Client: The target is a DUF4249 family protein from a Chitinophagales bacterium: MRANLNIKCIFLLVLFFSCSREEMPDDDHFNAADNFNRTIKINTYHVFDVWNGLDSTLPDVTVEIYSSRENFADVINPDATRITDSAGYAIFEARDKDYYWIRAQHDSLGIVLDSAGTPENTISFIPIFFY

The starting design is an 84-residue minibinder: DDDDRKYHFRARRIDDDDDDDDVTVYEVEPEDAPASEEEIRAEARDVMFEAIRLAGGGDADIEHEAAVDEDGKLRMKVTIHAKR

Predicted structure:
């Protein structure tokens, strides 16, 4: 075996084989900045009647997104936090992960938990309903 | 209803009591070319309302995905874990 620093190359070969799952290595070296190519657009609603589709947009919701399940469970260190505007919008641009947990909190209506896959080069639209 | 949306169902039940799976999956193919982002958001909202109605008004766990890819195509999928 002929591998000084190249011991990692042999392991990288195995990693490439394993990386086909999801560990697309940040070492593609080619365009690390391209990984920040996801957008998450969240709309929050207050639902009054599900059967008739009666709702209103819901401002002032604190929306947190987490790429770490443990941080999500512990409610610490969200990747980003936004507050929904007068139209109920919260937008998270330039995201680099392919999955997020979402915690949306409204002072009067409580907390809604959600999650979503967020593929690269994609805009994800996530409606969140408060009752 | 009489809109142009298609619903693709994969009915599988997931039972917490370890019987059969009780999962209902709905896949919605919106009209080609939603004209604006406002229309895309409205469609995502409408699909979620429909999923809640199919789950009986909100007692089930509902997973949804709504995304626009780099080609501008909107994809939506809803999975309903019916309670039992």
């Amino acid at each position: 075996m002929r591998a000084n620093l190249n011991i990692k190359c042999i392991f990288l070969l195995v990693l490439f084989f394993s990386c086909s799952r999801e560990e697309m290595p940040d070492d593609d070296h080619f365009n690390a900045a391209d990984n920040f190519n996801r957008t998450i657009k969240i709309n929050t609603y207050h639902v009054f009647d599900v059967w008739n589709g009666l709702d209103s947009t819901l401002p002032d919701v604190t929306v947190e997104i987490y790429s770490s399940r443990e941080n999500f469970a512990d409610v610490i260190n969200p990747d980003a936090t936004r507050i929904t505007d007068s139209a109920g919008y919260a937008i998270f641009e330039a995201r680099d992960k392919d999955y997020y947990w979402i915690r949306a909190q409204h002072d009067s209506l409580g907390i809604v938990l959600d999650s979503a896959g967020t593929p690269e080069n994609t805009i994800s639209f996530i409606p969140i309903f408060f009752y | 209803d009489d809109d142009d949306r298609k619903y693709h169902f994969r009915a599988r039940r997931i039972d917490d009591d370890d019987d059969d799976d009780d999962v209902t999956v709905y896949e919605v193919e919106p009209e080609d070319a939603p004209a604006s982002e406002e229309e895309i958001r409205a469609e995502a909202r409408d699909v979620m309302f429909e999923a809640i109605r199919l789950a009986g008004g909100g007692d089930a766990d509902i997973e949804h995905e709504a995304a626009v890819d780099e080609d501008g195509k909107l994809r939506m999928k809803v999975t309903i874990h019916a309670k039992r």

Where do they meet?

Consultant: Mostly along the target's strands. The binder's first helix lies across target F125, P127 and F129, with target K41 near one end and target V50 and D55 toward the other. The binder's third strand pairs with the backbone of target I123 and F125. All structures and binding outcomes here are predictions drawn from modelled interfaces, not measurements.

Client: With the starting design as the current lead, what does R53D in the helix do?

Consultant: Predicted affinity falls sharply. Binder R53 hydrogen bonds to the backbone of target V50 and rests against target W51, while the mutant has no reliable placement. Aspartate is short and cannot donate that hydrogen bond, which may explain the loss.

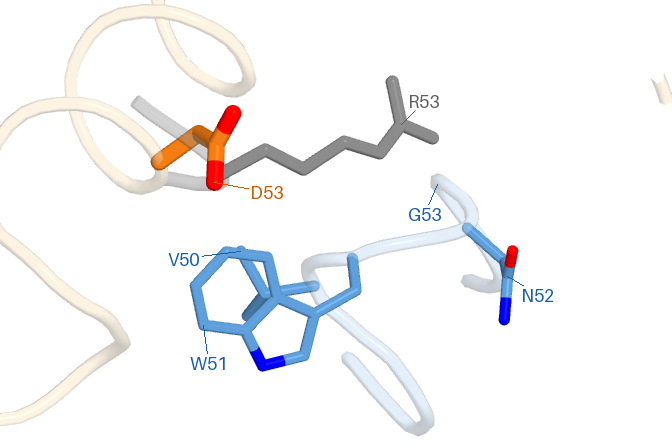
R53D beside target V50 and W51, with the old side chain in gray, the new one in orange and target residues in blue. The close-ups each come from a single predicted structure, whose polar contacts are dashed; a bond that most other predictions lack is treated as absent in the text.

Client: What about R45M, in the middle of the helix?

Consultant: It is predicted to diminish binding greatly. Binder R45 lies against target Y45 and F129, forms a salt bridge with target D55 and hydrogen bonds to the backbone of target G53. The mutant's pose is uncertain, but methionine offers only nonpolar bulk, suggesting that the positive charge matters.

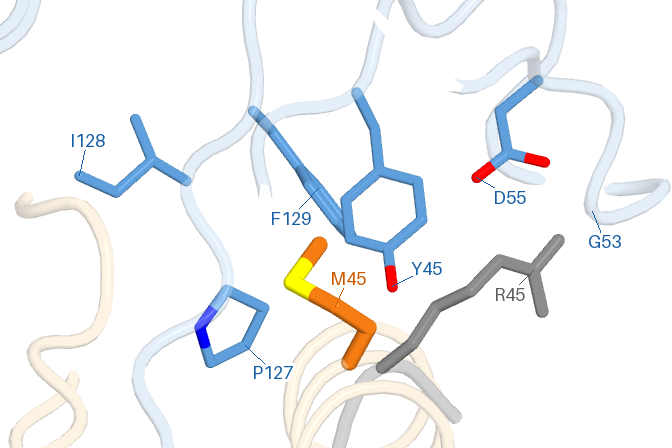
R45M laid onto the earlier pose, near target Y45, G53, D55 and F129.

Client: And reversing the charge one turn earlier, with R41E?

Consultant: This mutant is expected to be a weaker binder. Binder R41 touches target N43, Y89 and F125, with a hydrogen bond to that tyrosine. The shorter glutamate may cover this patch less well, though there is no dependable pose to confirm it.

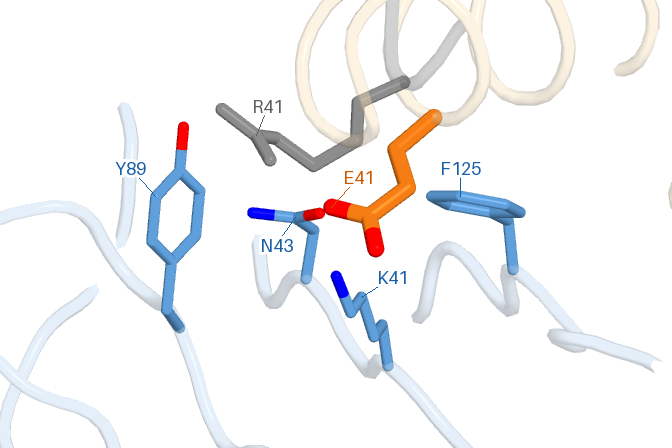
R41E laid onto the earlier pose, among target K41, N43, Y89 and F125.

Client: How does V68R on the third strand fare?

Consultant: The modelled interface deteriorates badly, leaving no clear binding arrangement. Binder V68 pairs its backbone with target I123 and sets its side chain against target F125. Valine favors strands and suits an aromatic neighbor, so a long, charged replacement probably disturbs both roles.

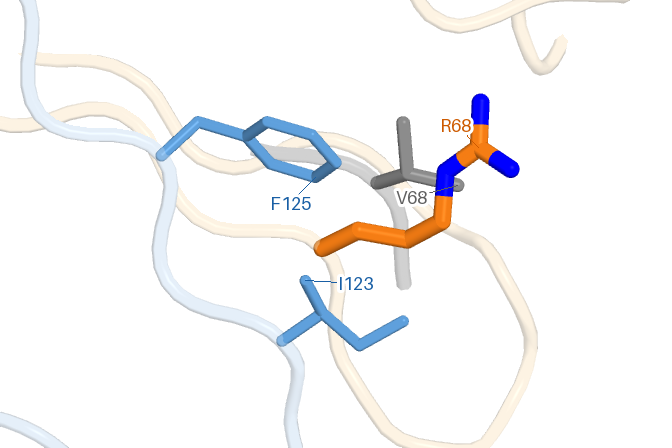
V68R next to target I123 and F125.

Client: Back on the helix, what happens with R41Y?

Consultant: Predicted affinity falls steeply. Tyrosine could in principle lie against target Y89 and F125 and donate a hydrogen bond, as the arginine does. The mutant cannot be placed reliably, however, and the contacts do not explain the drop.

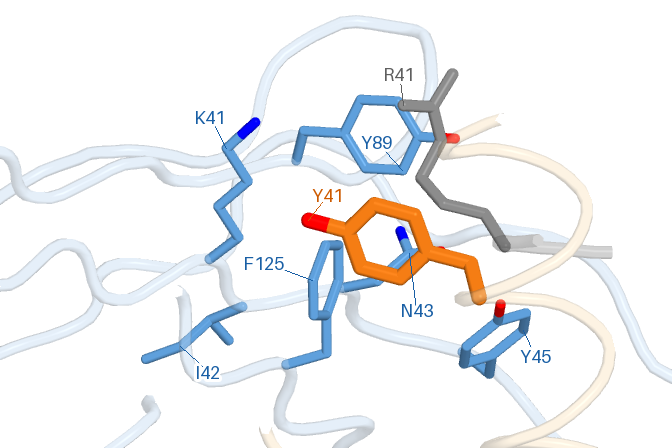
R41Y with target N43, Y45, Y89 and F125.

Client: And F49T, farther along the helix?

Consultant: A much weaker binder is expected. The ring of binder F49 spans target V47, V50, G53, D55 and F129. Threonine's contacts are unresolved, but it is probably too small to fill this largely nonpolar patch.

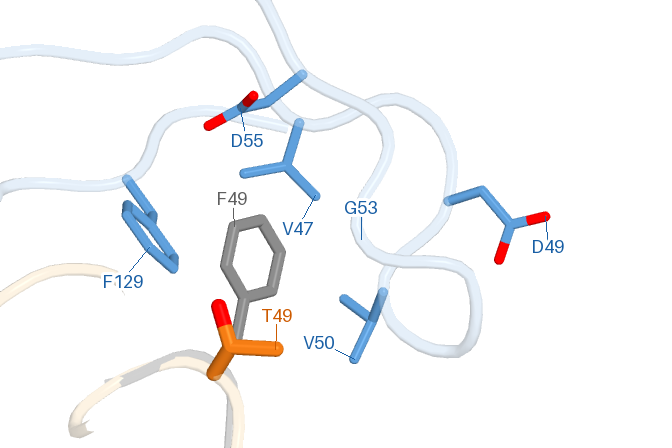
F49T laid onto the earlier pose, facing target V47, V50, D55 and F129.

Client: What does E37K do, early in the helix?

Consultant: It is predicted to diminish binding severely. Binder E37 forms a salt bridge with target K41. No trustworthy pose emerges for the mutant, plausibly because an attractive pair becomes two neighboring positive charges.

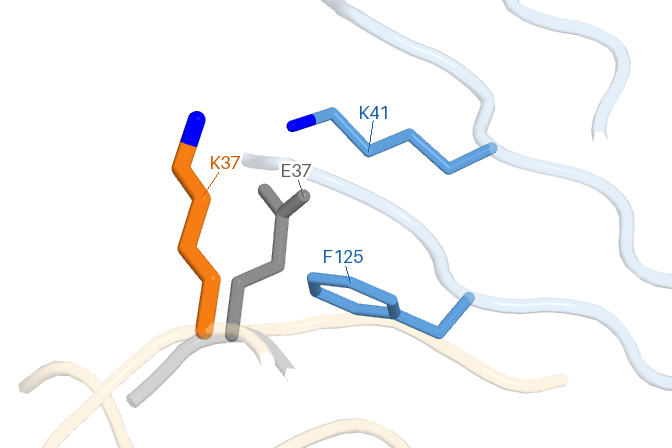
E37K laid onto the earlier pose, beside target K41 and F125.

Client: Suppose E37I comes together with A67M on the third strand?

Consultant: Predicted affinity falls a long way, and the placement becomes uncertain. Isoleucine cannot keep the salt bridge to target K41, while methionine replaces an alanine that only grazes target T122, I123 and S124. The lost charge is a reasonable suspect, but the two effects cannot be separated.

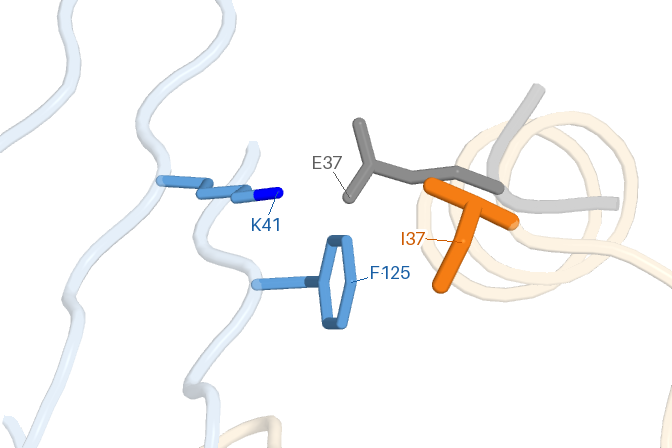
E37I laid onto the earlier pose, near target K41 and F125.

Client: How about R41V in the helix?

Consultant: The modelled interface deteriorates greatly, with no settled pose. Valine probably lacks the reach to cover target N43, Y89 and F125 as arginine does, and its branched shape is less comfortable in a helix.

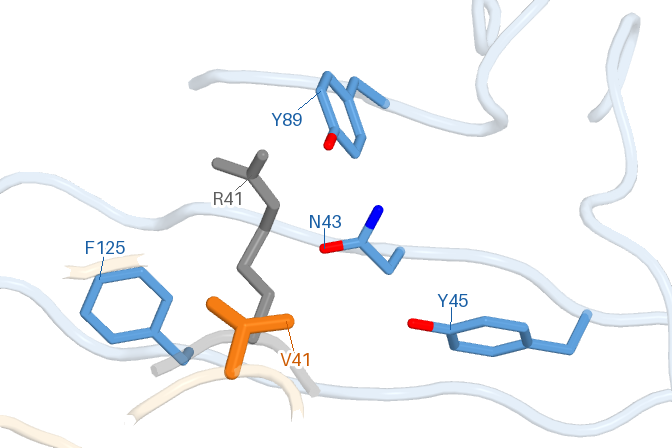
R41V laid onto the earlier pose, with target N43, Y89 and F125.

Client: What comes of I40L, next door?

Consultant: It is expected to be a far weaker binder. Binder I40 sits against target F125, whereas leucine yields no convincing arrangement. The two side chains are equal in size and similarly nonpolar, so shape may matter, but this contact alone does not explain so large an effect.

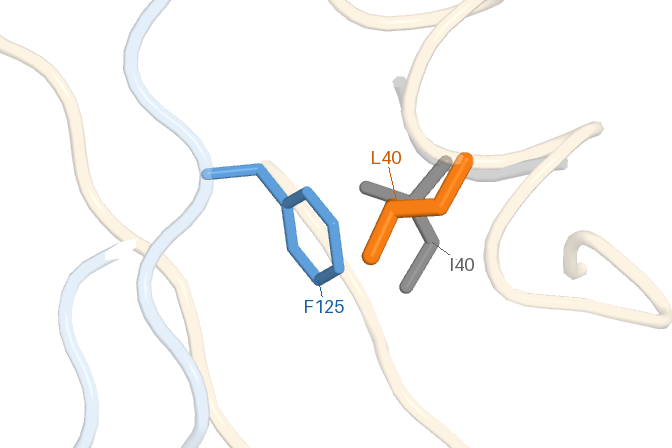
I40L beside target F125.

Client: And R41K in the helix with V68A in the strand?

Consultant: Together they are predicted to diminish binding sharply. Both original residues touch target F125. Lysine keeps the charge but lacks arginine's flat, hydrogen-bonding head, and alanine offers less surface than valine. With the mutant's pose undetermined, either or both could be responsible.

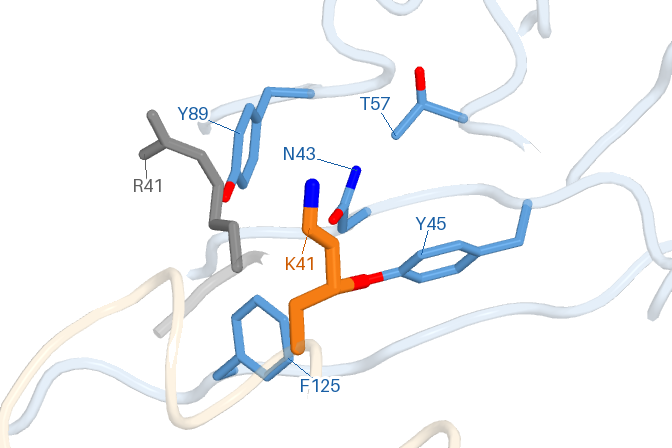
R41K among target N43, Y45, Y89 and F125.

Client: What about F49R in the helix?

Consultant: Predicted affinity falls heavily. Arginine might seem a partner for target D55, but no credible pose supports that pairing. The likely cost is replacing a ring with a charge against target V47, V50 and F129.

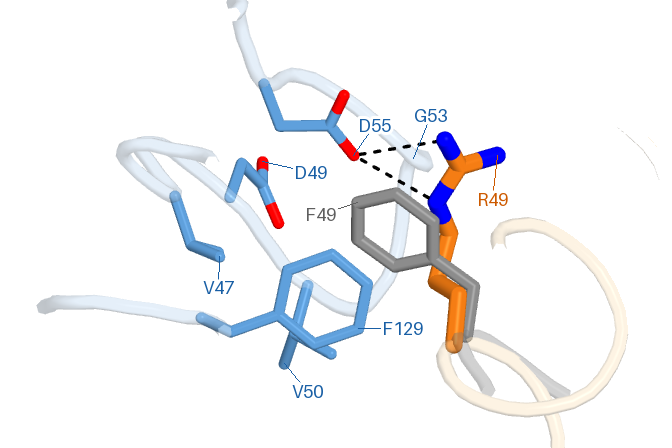
F49R near target V47, D49, V50, D55 and F129.

Client: What if R41V and F49R are combined?

Consultant: The mutant is expected to be a weaker binder than the current lead. It gives up both the arginine at target Y89 and the ring at target V47 and V50. The decline is milder than for either mutation alone, but none of these mutants has a reliable pose, so the contacts cannot say why.

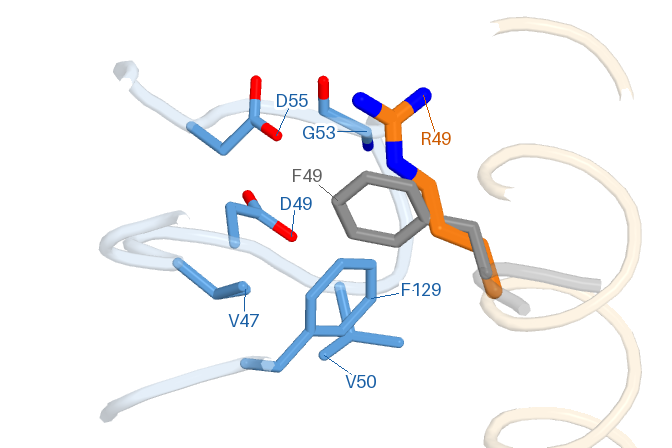
F49R from the double mutant laid onto the earlier pose, with target V47, V50, D55 and F129.

Client: How does R45K, in the middle of the helix, compare?

Consultant: Predicted affinity is essentially unchanged, so the starting design remains the current lead. The pose shifts, and lysine keeps the contacts with target Y45 and F129 and the salt bridge to target D55, but loses the hydrogen bond to target G53. Set beside R45M, this suggests that the charge matters more than that bond.

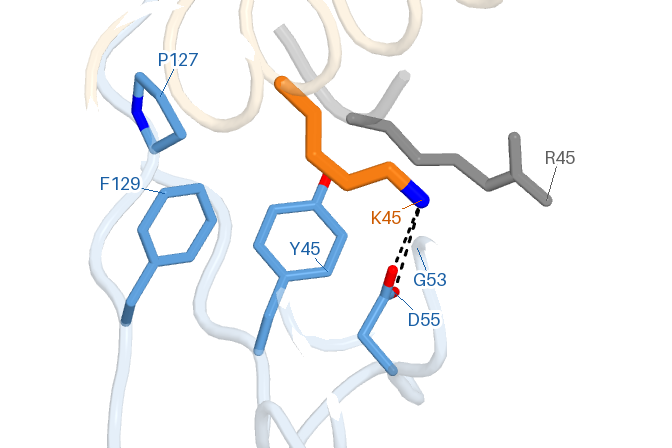
R45K with target Y45, G53, D55 and F129.

Client: And F49Y in the helix with V68W in the strand?

Consultant: The modelled interface deteriorates, and the binder sits differently. Binder Y49 keeps the phenylalanine's neighbors and adds a hydrogen bond to target D55. Binder W68 touches target T122, losing the backbone pairing with target I123 and the contact with target F125. The disrupted strand looks the likelier cause, though this pair does not isolate it.

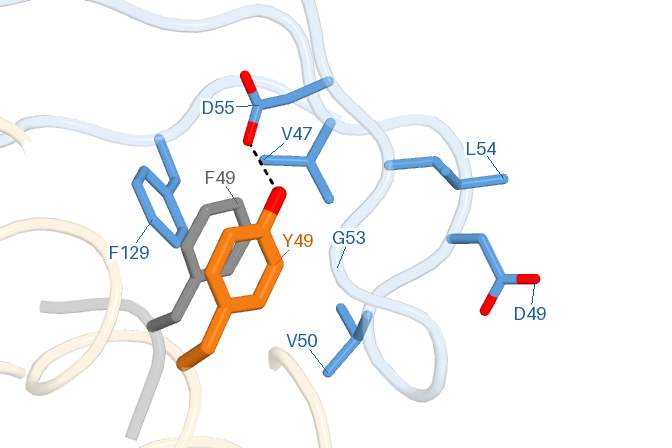
F49Y with the old binder laid onto the new pose, near target V47, V50, D55 and F129.

Client: What does A67H do on the third strand?

Consultant: Predicted affinity rises sharply, making this mutant the current lead. Where alanine hardly reaches the target, histidine rests against target P119 and T122 and hydrogen bonds to target S124, with a shift in pose. Its polar ring probably fills unused space while giving the serine a partner.

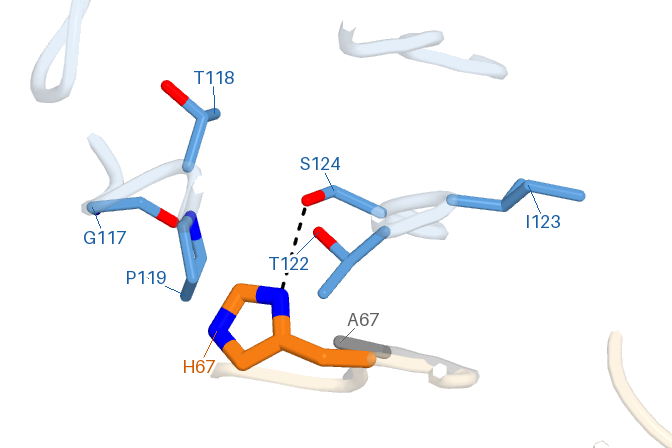
A67H with the old binder laid onto the new pose, beside target P119, T122 and S124.

Client: Keeping H67, what happens with E37D and F49Y in the helix?

Consultant: The pair is predicted to boost binding, and both mutations join the current lead. The pose shifts again. Binder D37 retains the salt bridge to target K41 and the contact with target F125, and gains a hydrogen bond to target Y89. Binder Y49 still covers target V47, V50, G53 and F129, and now hydrogen bonds to target D55. Each preserves its chemical character while adding a polar link, which may explain the gain, but neither can be credited alone.

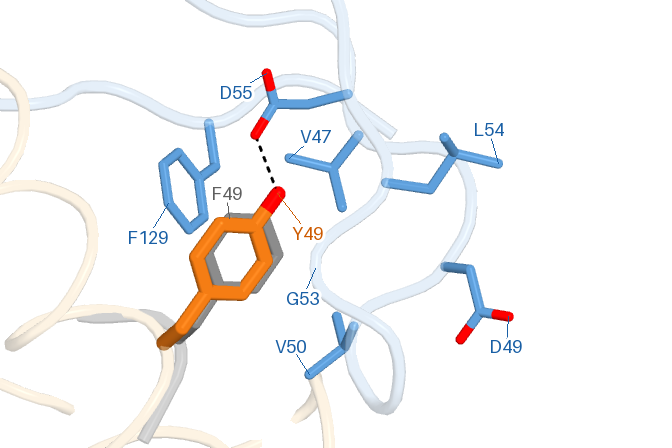
F49Y among target V47, V50, G53, D55 and F129.

Client: On that background, what about R41F in the helix?

Consultant: Predicted affinity holds about level, and the current lead keeps R41. Phenylalanine gives up the arginine's hydrogen bonds to target N43 and Y89, but still touches both and target F125, and also reaches target K41, I42, I126 and P127. As the pose shifts, binder M48 loses target P127 and binder I52 loses target F129, so gains and losses may cancel. R41Y belongs to a different background, so its decline cannot be pinned on the hydroxyl.

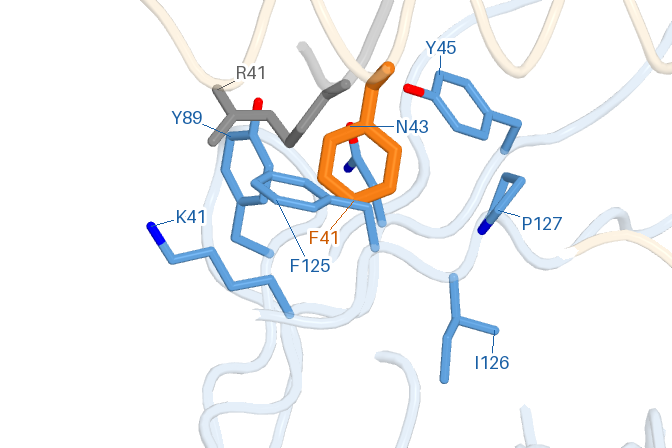
R41F with target K41, N43, Y89, F125, I126 and P127.

Client: Which design comes out best overall?

Consultant: The one carrying E37D, F49Y and A67H, which has a confidently modelled interface and is expected to be a much stronger binder than the start. Its sequence is: DDDDRKYHFRARRIDDDDDDDDVTVYEVEPEDAPASDEEIRAEARDVMYEAIRLAGGGDADIEHEAHVDEDGKLRMKVTIHAKR

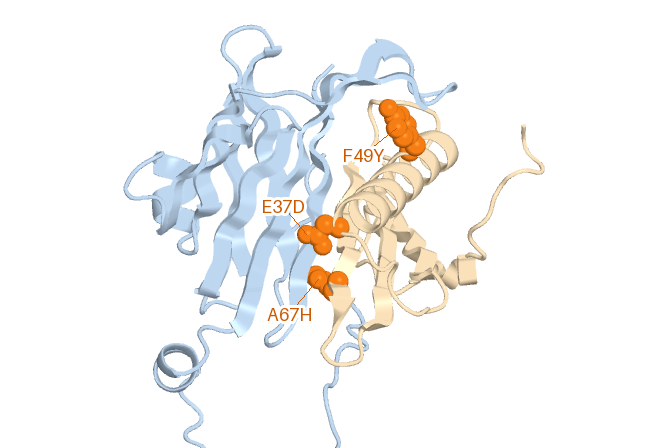
The whole final complex, with the target in pale blue, the binder in pale orange and the side chains from E37D, F49Y and A67H as orange spheres.

Client: So what does this target want from a binder?

Consultant: The predictions favor a helix that covers target F125, P127 and F129 with nonpolar side chains, here binder I40, A44, M48 and I52, beside a strand that pairs with the target's backbone through binder A66 and V68. On that strand they favor compact valine at 68 and histidine at 67, reaching target P119 and S124.

On the helix, they favor an acid at 37 for target K41, arginine or lysine at 45 for target D55, and arginine at 53 for the backbone of target V50. Position 49 suits an aromatic ring, with tyrosine alongside binder D37 the best combination seen. Position 41 suits arginine, although phenylalanine does about as well in the final background.

They argue against removing or reversing the charges at binder positions 37, 45 and 53, against glutamate, valine or tyrosine at 41, threonine or arginine at 49, and bulky residues at 68. Even leucine for binder I40 is predicted to be costly, so the fit around target F125 deserves particular care.